Client: The target is FMN reductase from Paracoccaceae: MNILAISGSLREASTNTALLRALADAAPEGMEITLCEKIGQLPIFSPDLEDPLRPPIVAEFAAQIAAAEGLIIACPEYVHALPGGFKNAIDWLVSGSEIIAKPIFLAQATSRGKDVLADLQRVLGTVSERFYPAPMLCVPLLSKTPEDIAKHVQDPQIRAEIDLFLDAVCRAVMAQEVD

The starting minibinder is: GIRELRRQIERVRQMVRDNNADAREYREDYEENRENFTEEEYEARKAMYFWTFEQYVDQLGVLFAALRAAIAS

Modelled complex:
Amino acid sequence: MNILAISGSLREASTNTALLRALADAAPEGMEITLCEKIGQLPIFSPDLEDPLRPPIVAEFAAQIAAAEGLIIACPEYVHALPGGFKNAIDWLVSGSEIIAKPIFLAQATSRGKDVLADLQRVLGTVSERFYPAPMLCVPLLSKTPEDIAKHVQDPQIRAEIDLFLDAVCRAVMAQEVD
Amino acid sequence: GIRELRRQIERVRQMVRDNNADAREYREDYEENRENFTEEEYEARKAMYFWTFEQYVDQLGVLFAALRAAIAS
């Protein structure tokens, strides 16, 4: 089972990216989680730049989504909303079929961020029929360095929460068939 | 029902692709044949394509919301 973990952060030292890395390291046997940290490199979307000449990095991003059986998104809140780079990434996916039926789950590096969660529901609801706002993983990592985050996610309680979340993701992906 | 809503979503997605292809072809024509355009003509038609894209995205939002409601009932 191949899961793509998309970081909505544009920073190298992001707590959300560190959370996604911890999920990839904790992936159970039979699940592979690959990180996508490239949304900040996508060009600004414009309708007149699409099909058939998608920029190569956009084509690579879309191909990663197409190849994945599920998505985990961790997205910080910038100025009470989605980061502009994440919204831009979704704009590139509107015309395609890569994301429509793809199971999408959320992970958050903070217990705060109700505005970004509302934005995620609205934006992903415009392009997807398989967005799962619950279960959601929430691991408060505010003010921790990347090194401290790596230690913190080894706490047995946090590991148990991660394991439960990944089990729920696996079960939802396995149950996606309609019959 | 659900099947019809999925058909409508697919139809609107195709309209998005068609609009964006037209916008792209117009931009390429402008870039290759600048002497055939004023800047005002180019910007006005480009704005029409961008506005049309936004209208179709709004329609997708309505259709996905209706689809989720139909699945839940």

Consultant: All structures and outcomes here are computed, with binding judged from a model's assessment of the interface rather than by laboratory measurement.

Client: What happens with glutamine in place of Lys46 and tryptophan in place of Phe50, in the binder's second helix? Lys46 grazes the target's Asp48, while Phe50 rests against its Pro47 and Asp48.

Consultant: By the model, the mutant is about as likely to bind, so the starting design remains the incumbent. Gln46 still grazes Asp48, and Trp50 lies along the target's Phe45, Ser46 and Pro47. The larger ring seems to trade one contact for others.

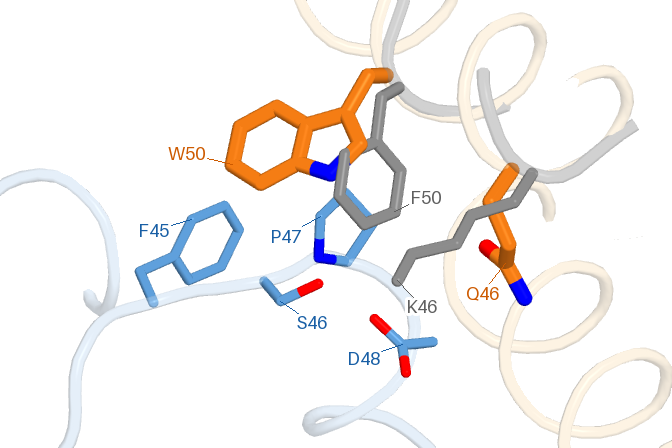
Gln46 and Trp50 beside target Phe45 through Asp48, with old side chains gray, new ones orange and target residues blue. Throughout, dashed lines are the polar contacts of just the one model drawn; the text follows the consensus of the predictions, so the two can differ.

Client: And isoleucine in place of Val57, a second-helix residue that just brushes the target's Val94 and Thr126?

Consultant: That one is less likely to bind, by the model, and has no reliable docked position. The extra carbon may crowd its surroundings, but such faint contacts don't explain the result.

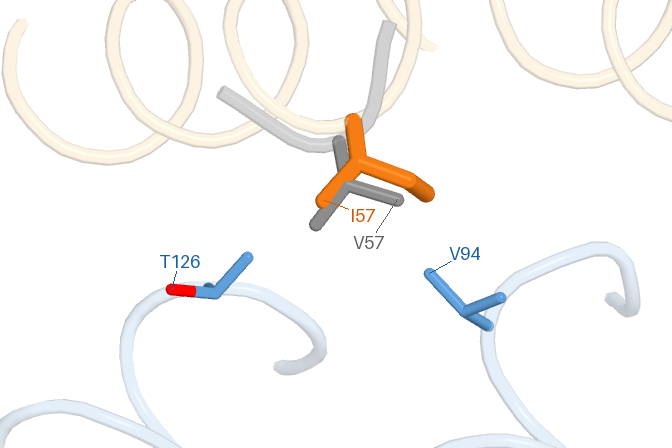
Isoleucine in place of Val57, near target Val94 and Thr126.

Client: In the first helix, Arg13 hydrogen-bonds to the backbone of the target's Gly96 and leans on Ser97 and Ile100. What about glutamate there?

Consultant: The model makes it far less likely to bind and cannot place it with confidence. Arginine can donate a hydrogen bond to a backbone carbonyl. Glutamate cannot, and it brings negative charge to an acidic face, which probably compounds the loss.

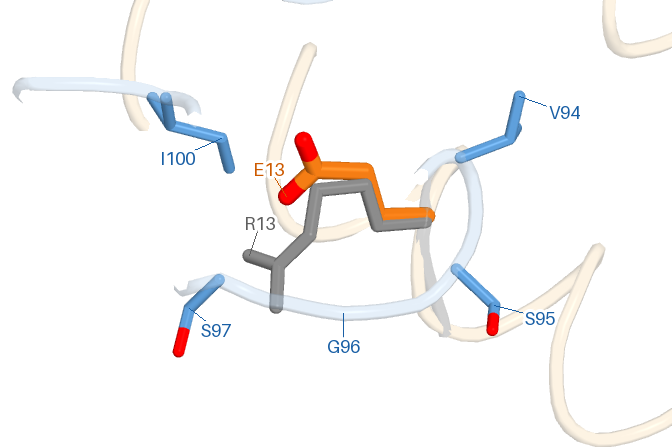
Glu13 laid onto the incumbent's pose, by target Gly96, Ser97 and Ile100.

Client: Suppose alanine goes in place of Arg13, at that same contact with target Gly96?

Consultant: Predicted binding becomes less likely, again without a dependable pose, though the drop is smaller than with glutamate. This suggests that arginine's reach and hydrogen bond matter in themselves, and that an acid adds a further penalty.

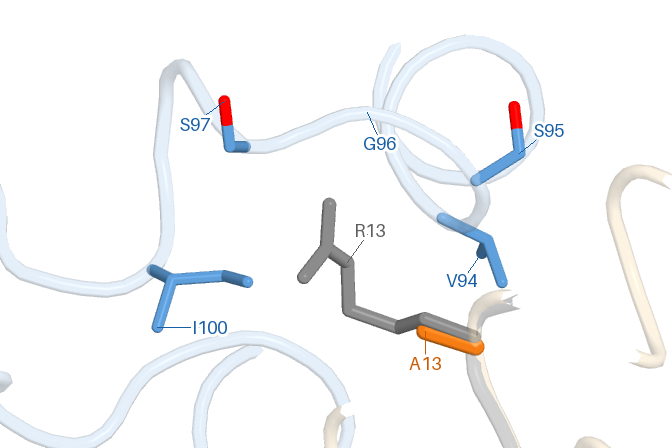
Ala13 laid onto the incumbent's pose, by target Gly96, Ser97 and Ile100.

Client: How about glutamate in place of Arg24, which reaches from the first helix to the target's Asp48, Pro52 and Leu53?

Consultant: It is less likely to bind, by the model. Glu24 sits against the target's Asp48, Asp51 and Pro52, so repulsion between carboxylates is a plausible cause.

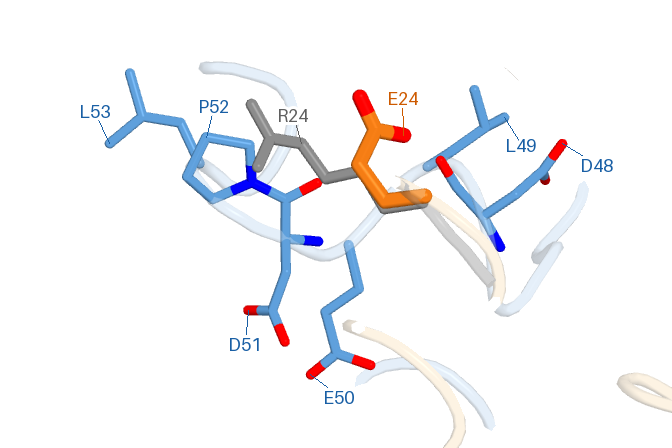
Glutamate in place of Arg24, beside target Asp48 through Leu53.

Client: Ile71, near the end of the second helix, makes no lasting contact with the target. What does lysine in its place do?

Consultant: This mutant is more likely to bind, by the model, and becomes the incumbent. Lys71 forms salt bridges with the target's Glu129 and Glu177 and hydrogen-bonds to the Glu129 backbone. A long, positive side chain apparently engages acids that isoleucine leaves unused.

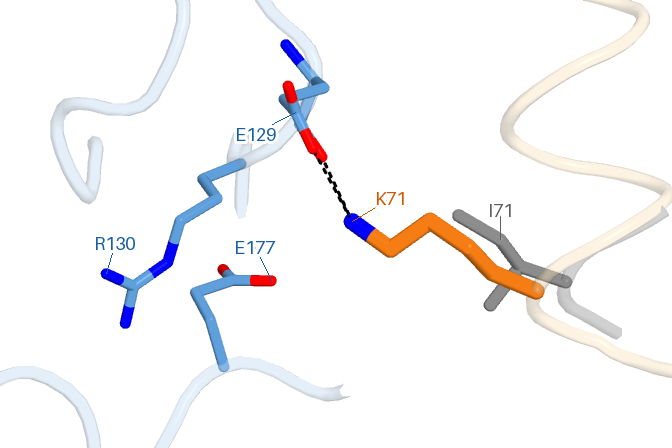
Lysine in place of Ile71, with target Glu129, Arg130 and Glu177.

Client: What about tryptophan in place of Ile2 with proline in place of Ala21? Both are in the first helix, with Ile2 skimming the target's Asp179 and Ala21 its Asp51.

Consultant: The pair is far less likely to bind, by the model, and no trustworthy complex emerges. Proline interrupts a helix's backbone hydrogen bonding, which makes it a natural suspect, but the replacements' effects can't be separated.

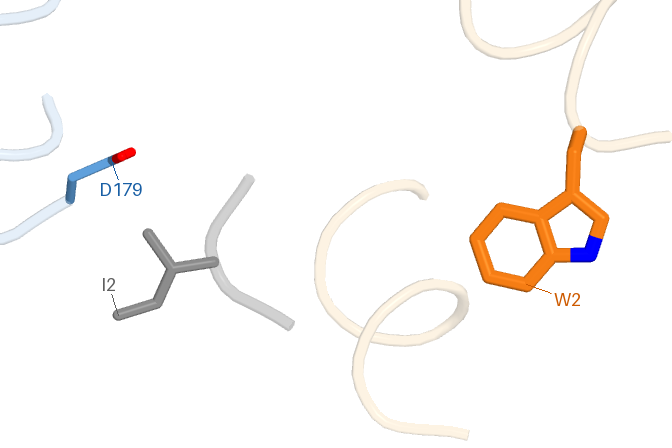
Trp2 laid onto the incumbent's pose, near target Asp179.

Client: And valine in place of Phe53, whose ring extends from the second helix to the target's Phe45, Pro47 and Val94?

Consultant: The model rates it less likely to bind. Val53 keeps contact with Phe45 and Pro47 but not Val94. A small, branched side chain probably covers this hydrophobic patch less fully than a ring does.

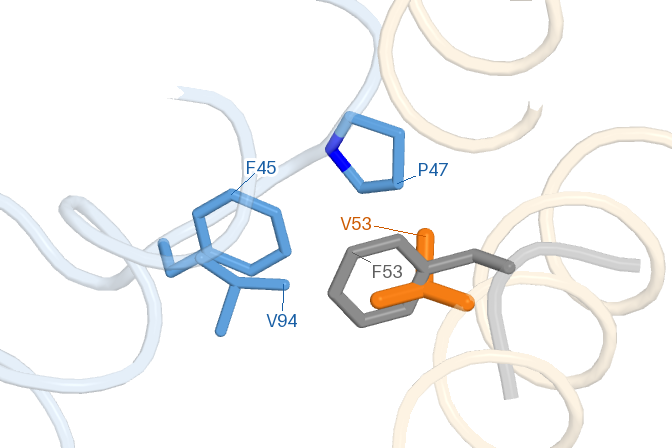
Valine in place of Phe53, facing target Phe45, Pro47 and Val94.

Client: Asn20, in the first helix, touches the target's Pro47 and hydrogen-bonds to its Glu50. How does methionine fare there?

Consultant: The predicted chance of binding hardly moves, so the incumbent stays. Met20 gives up the hydrogen bond and nestles against the target's Phe45 and Pro47. Nonpolar contact may offset the polar loss.

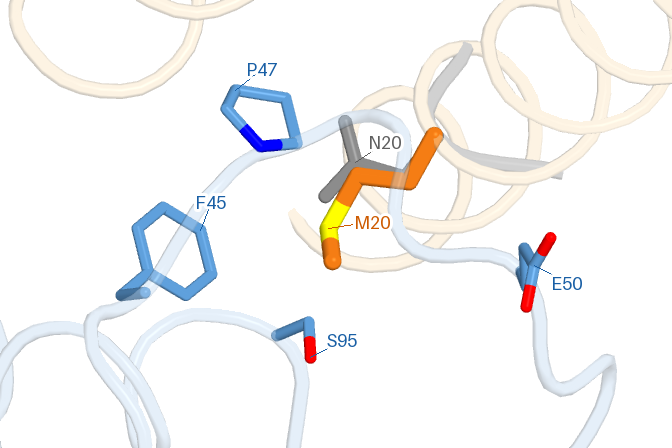
Methionine in place of Asn20, near target Phe45, Pro47 and Glu50.

Client: What of tyrosine in place of Phe50, the ring against the target's Pro47 and Asp48?

Consultant: It is about as likely to bind, by the model, and isn't kept. Tyr50 touches the target's Ser46 and Pro47 and hydrogen-bonds to the Phe45 backbone. That bond may only repay the cost of taking the hydroxyl out of water.

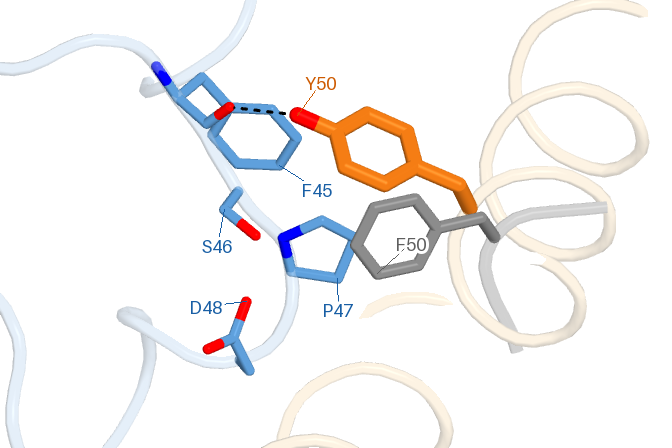
Tyrosine in place of Phe50, beside target Phe45 through Asp48.

Client: And aspartate in place of Asn20, at its contact with the target's Pro47 and Glu50?

Consultant: The model finds binding about equally likely, and the incumbent holds. Asp20 touches both residues, lacking the hydrogen bond and putting like charge near Glu50. The contacts don't explain why that is tolerated, though methionine also suggests that the bond is dispensable.

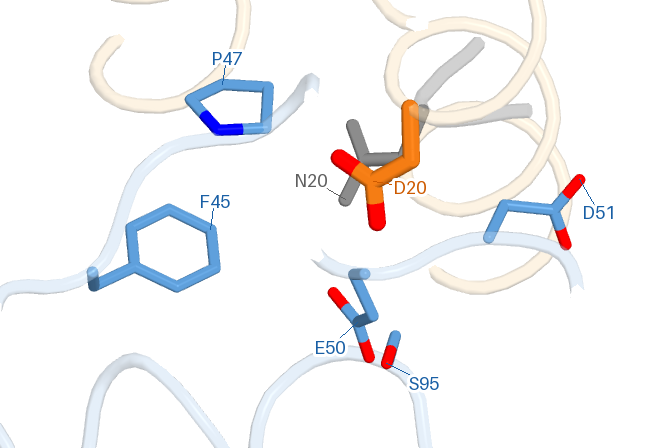
Aspartate in place of Asn20, near target Pro47, Glu50 and Asp51.

Client: What about methionine in place of Tyr42, a second-helix residue in marginal contact with the target's Asp48?

Consultant: Binding is no more or less likely, by the model, so Tyr42 stays. Met42 has no persistent target contact, which fits a peripheral position contributing little.

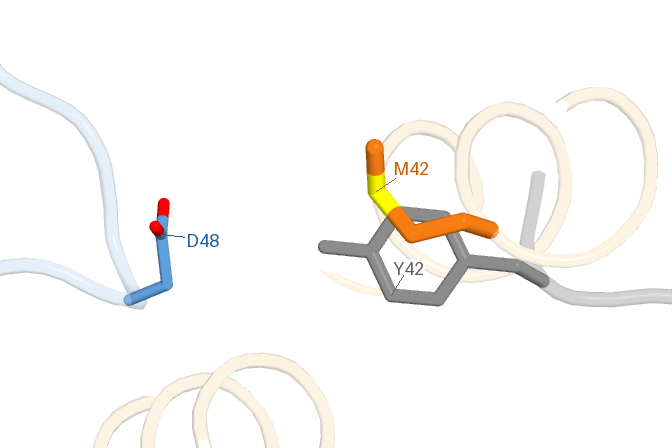
Methionine in place of Tyr42, near target Asp48.

Client: Take serine in place of Arg13 with isoleucine in place of Phe64. Arg13 meets the target's Gly96, Ser97 and Ile100, and Phe64, in the second helix, covers its Ile100 and Thr126 through Glu129.

Consultant: This mutant is far less likely to bind, by the model, and its placement is uncertain. Serine lacks arginine's reach and isoleucine lacks the broad ring, so neighboring contacts may weaken together. The share due to Phe64 is unknown.

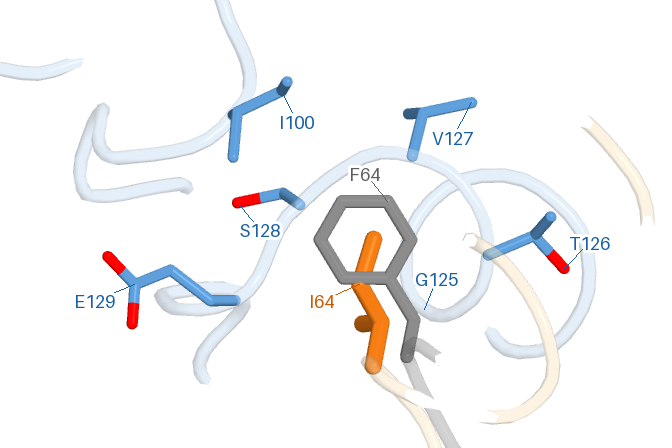
Isoleucine in place of Phe64, by target Ile100 and Gly125 through Glu129.

Client: How about glycine in place of Leu67, which lies against the target's Glu129 from the second helix?

Consultant: Binding becomes far less likely in the model, with no convincing pose. Glycine removes the contact and favors a helix much less than leucine, so the damage may involve the binder's own fold too.

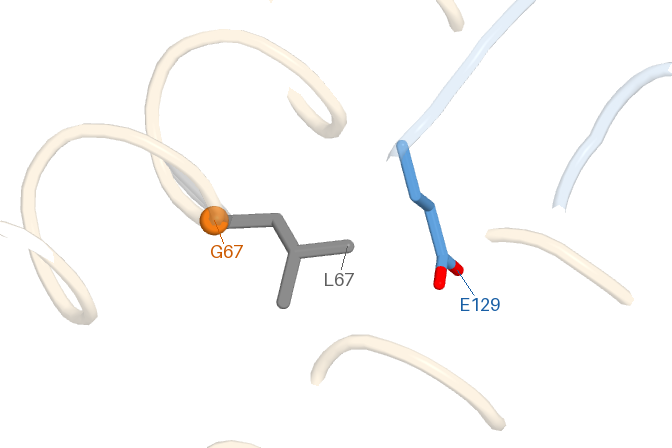
Glycine in place of Leu67, next to target Glu129.

Client: And tryptophan in place of Arg13 plus isoleucine in place of Ala23? Arg13 bonds to the target's Gly96 backbone, and Ala23, further along the helix, touches its Asp48.

Consultant: By the model, it is far less likely to bind and cannot be docked reliably. Bulk may be a poor substitute for arginine's flexible, charged reach, or Ile23 may crowd Asp48. Neither is tested alone.

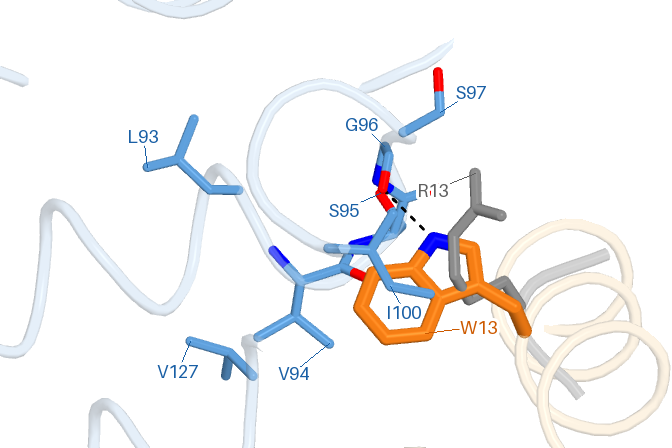
Tryptophan in place of Arg13, by target Leu93 through Ser97, Ile100 and Val127.

Client: What about leucine in place of Arg17 with tyrosine in place of Phe53? Arg17, in the first helix, touches the target's Ser95 and hydrogen-bonds to its backbone, while Phe53 meets its Phe45, Pro47 and Val94.

Consultant: Together they are more likely to bind, by the model, and both join Lys71 in the new incumbent. Leu17 rests on Ser95 without the hydrogen bond, and Tyr53 keeps a ring on Phe45 and Pro47 while losing Val94. The contacts don't explain the gain, and neither replacement can be credited alone.

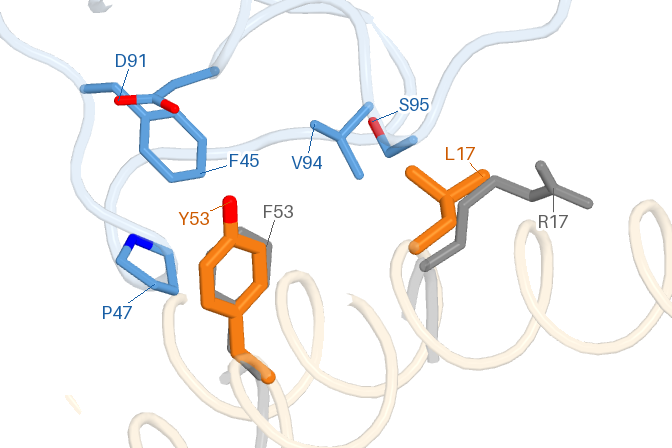
Leu17 and Tyr53, with target Phe45, Pro47, Asp91, Val94 and Ser95.

Client: In this incumbent, Arg24 touches the target's Asp48 and forms a salt bridge with its Asp51. What does tyrosine in its place do?

Consultant: The model judges it more likely to bind, so it takes over as incumbent. Tyr24 spreads along the target from Asp48 through Pro52 and hydrogen-bonds to Asp51. Broad contact plus a neutral donor seems to suit this acidic stretch better than a salt bridge does.

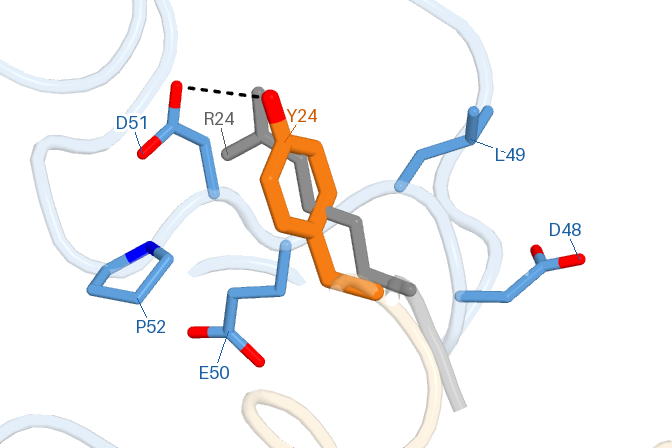
Tyrosine in place of Arg24, along target Asp48 through Pro52.

Client: And phenylalanine in place of Tyr24, which spans that stretch and bonds to target Asp51?

Consultant: That mutant is less likely to bind, by the model, so tyrosine stays. Phe24 still covers the target's Asp48 through Asp51 but loses the hydrogen bond and the Pro52 contact. Only the hydroxyl differs, which suggests that it helps seat the ring.

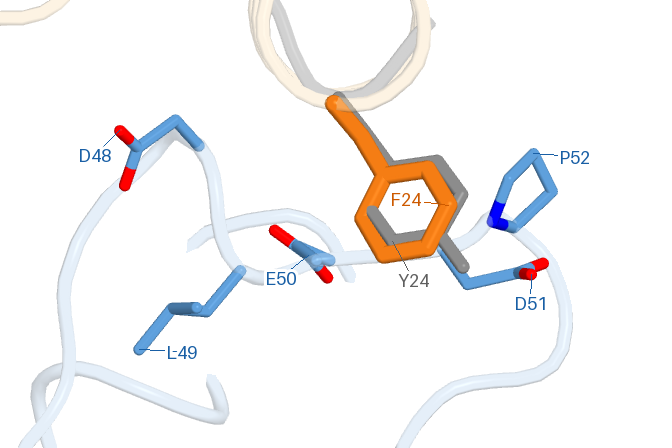
Phenylalanine in place of Tyr24, along target Asp48 through Pro52.

Client: Which design is best overall?

Consultant: The one carrying Leu17, Tyr24, Tyr53 and Lys71. By the model, it is far more likely to bind than the starting design, and its interface is predicted with confidence. Its sequence is: GIRELRRQIERVRQMVLDNNADAYEYREDYEENRENFTEEEYEARKAMYFWTYEQYVDQLGVLFAALRAAKAS

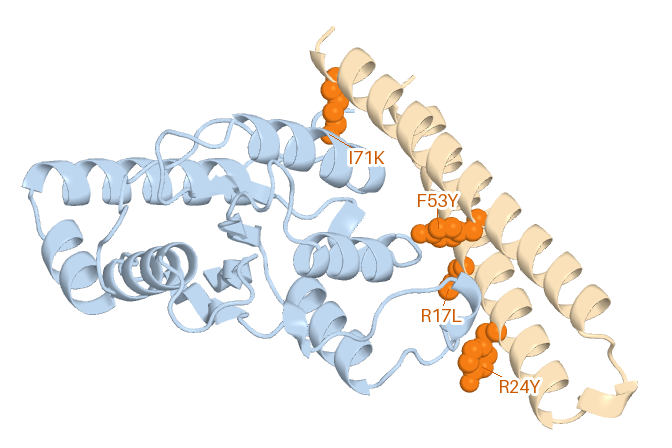
The final complex, with the target pale blue, the binder pale orange and side chains that differ from the start as orange spheres.

Client: So what does this target want from a binder?

Consultant: The predictions favor positive charge facing the target's Glu129 and Glu177, supplied by the binder's Lys71 alongside Arg6. They favor Arg13 reaching the target backbone around Ser95 and Gly96, and Tyr24 laying a ring and a hydrogen-bond donor along the target's Asp48 through Pro52.

They also favor an aromatic ring at binder position 53, over the target's Phe45 and Pro47, with leucine at 17 supported only in combination with Tyr53. Leu67 is worth keeping, and so probably is the broadly contacting Phe64, though it is never changed alone. Binder position 50 accepts each aromatic tried, while 20 and 42 look permissive.

The predictions disfavor any tested substitute for the binder's Arg13, glutamate or phenylalanine at 24, valine at 53, isoleucine at 57 and glycine at 67. Proline within a helix is also suspect, although that evidence comes from a paired replacement.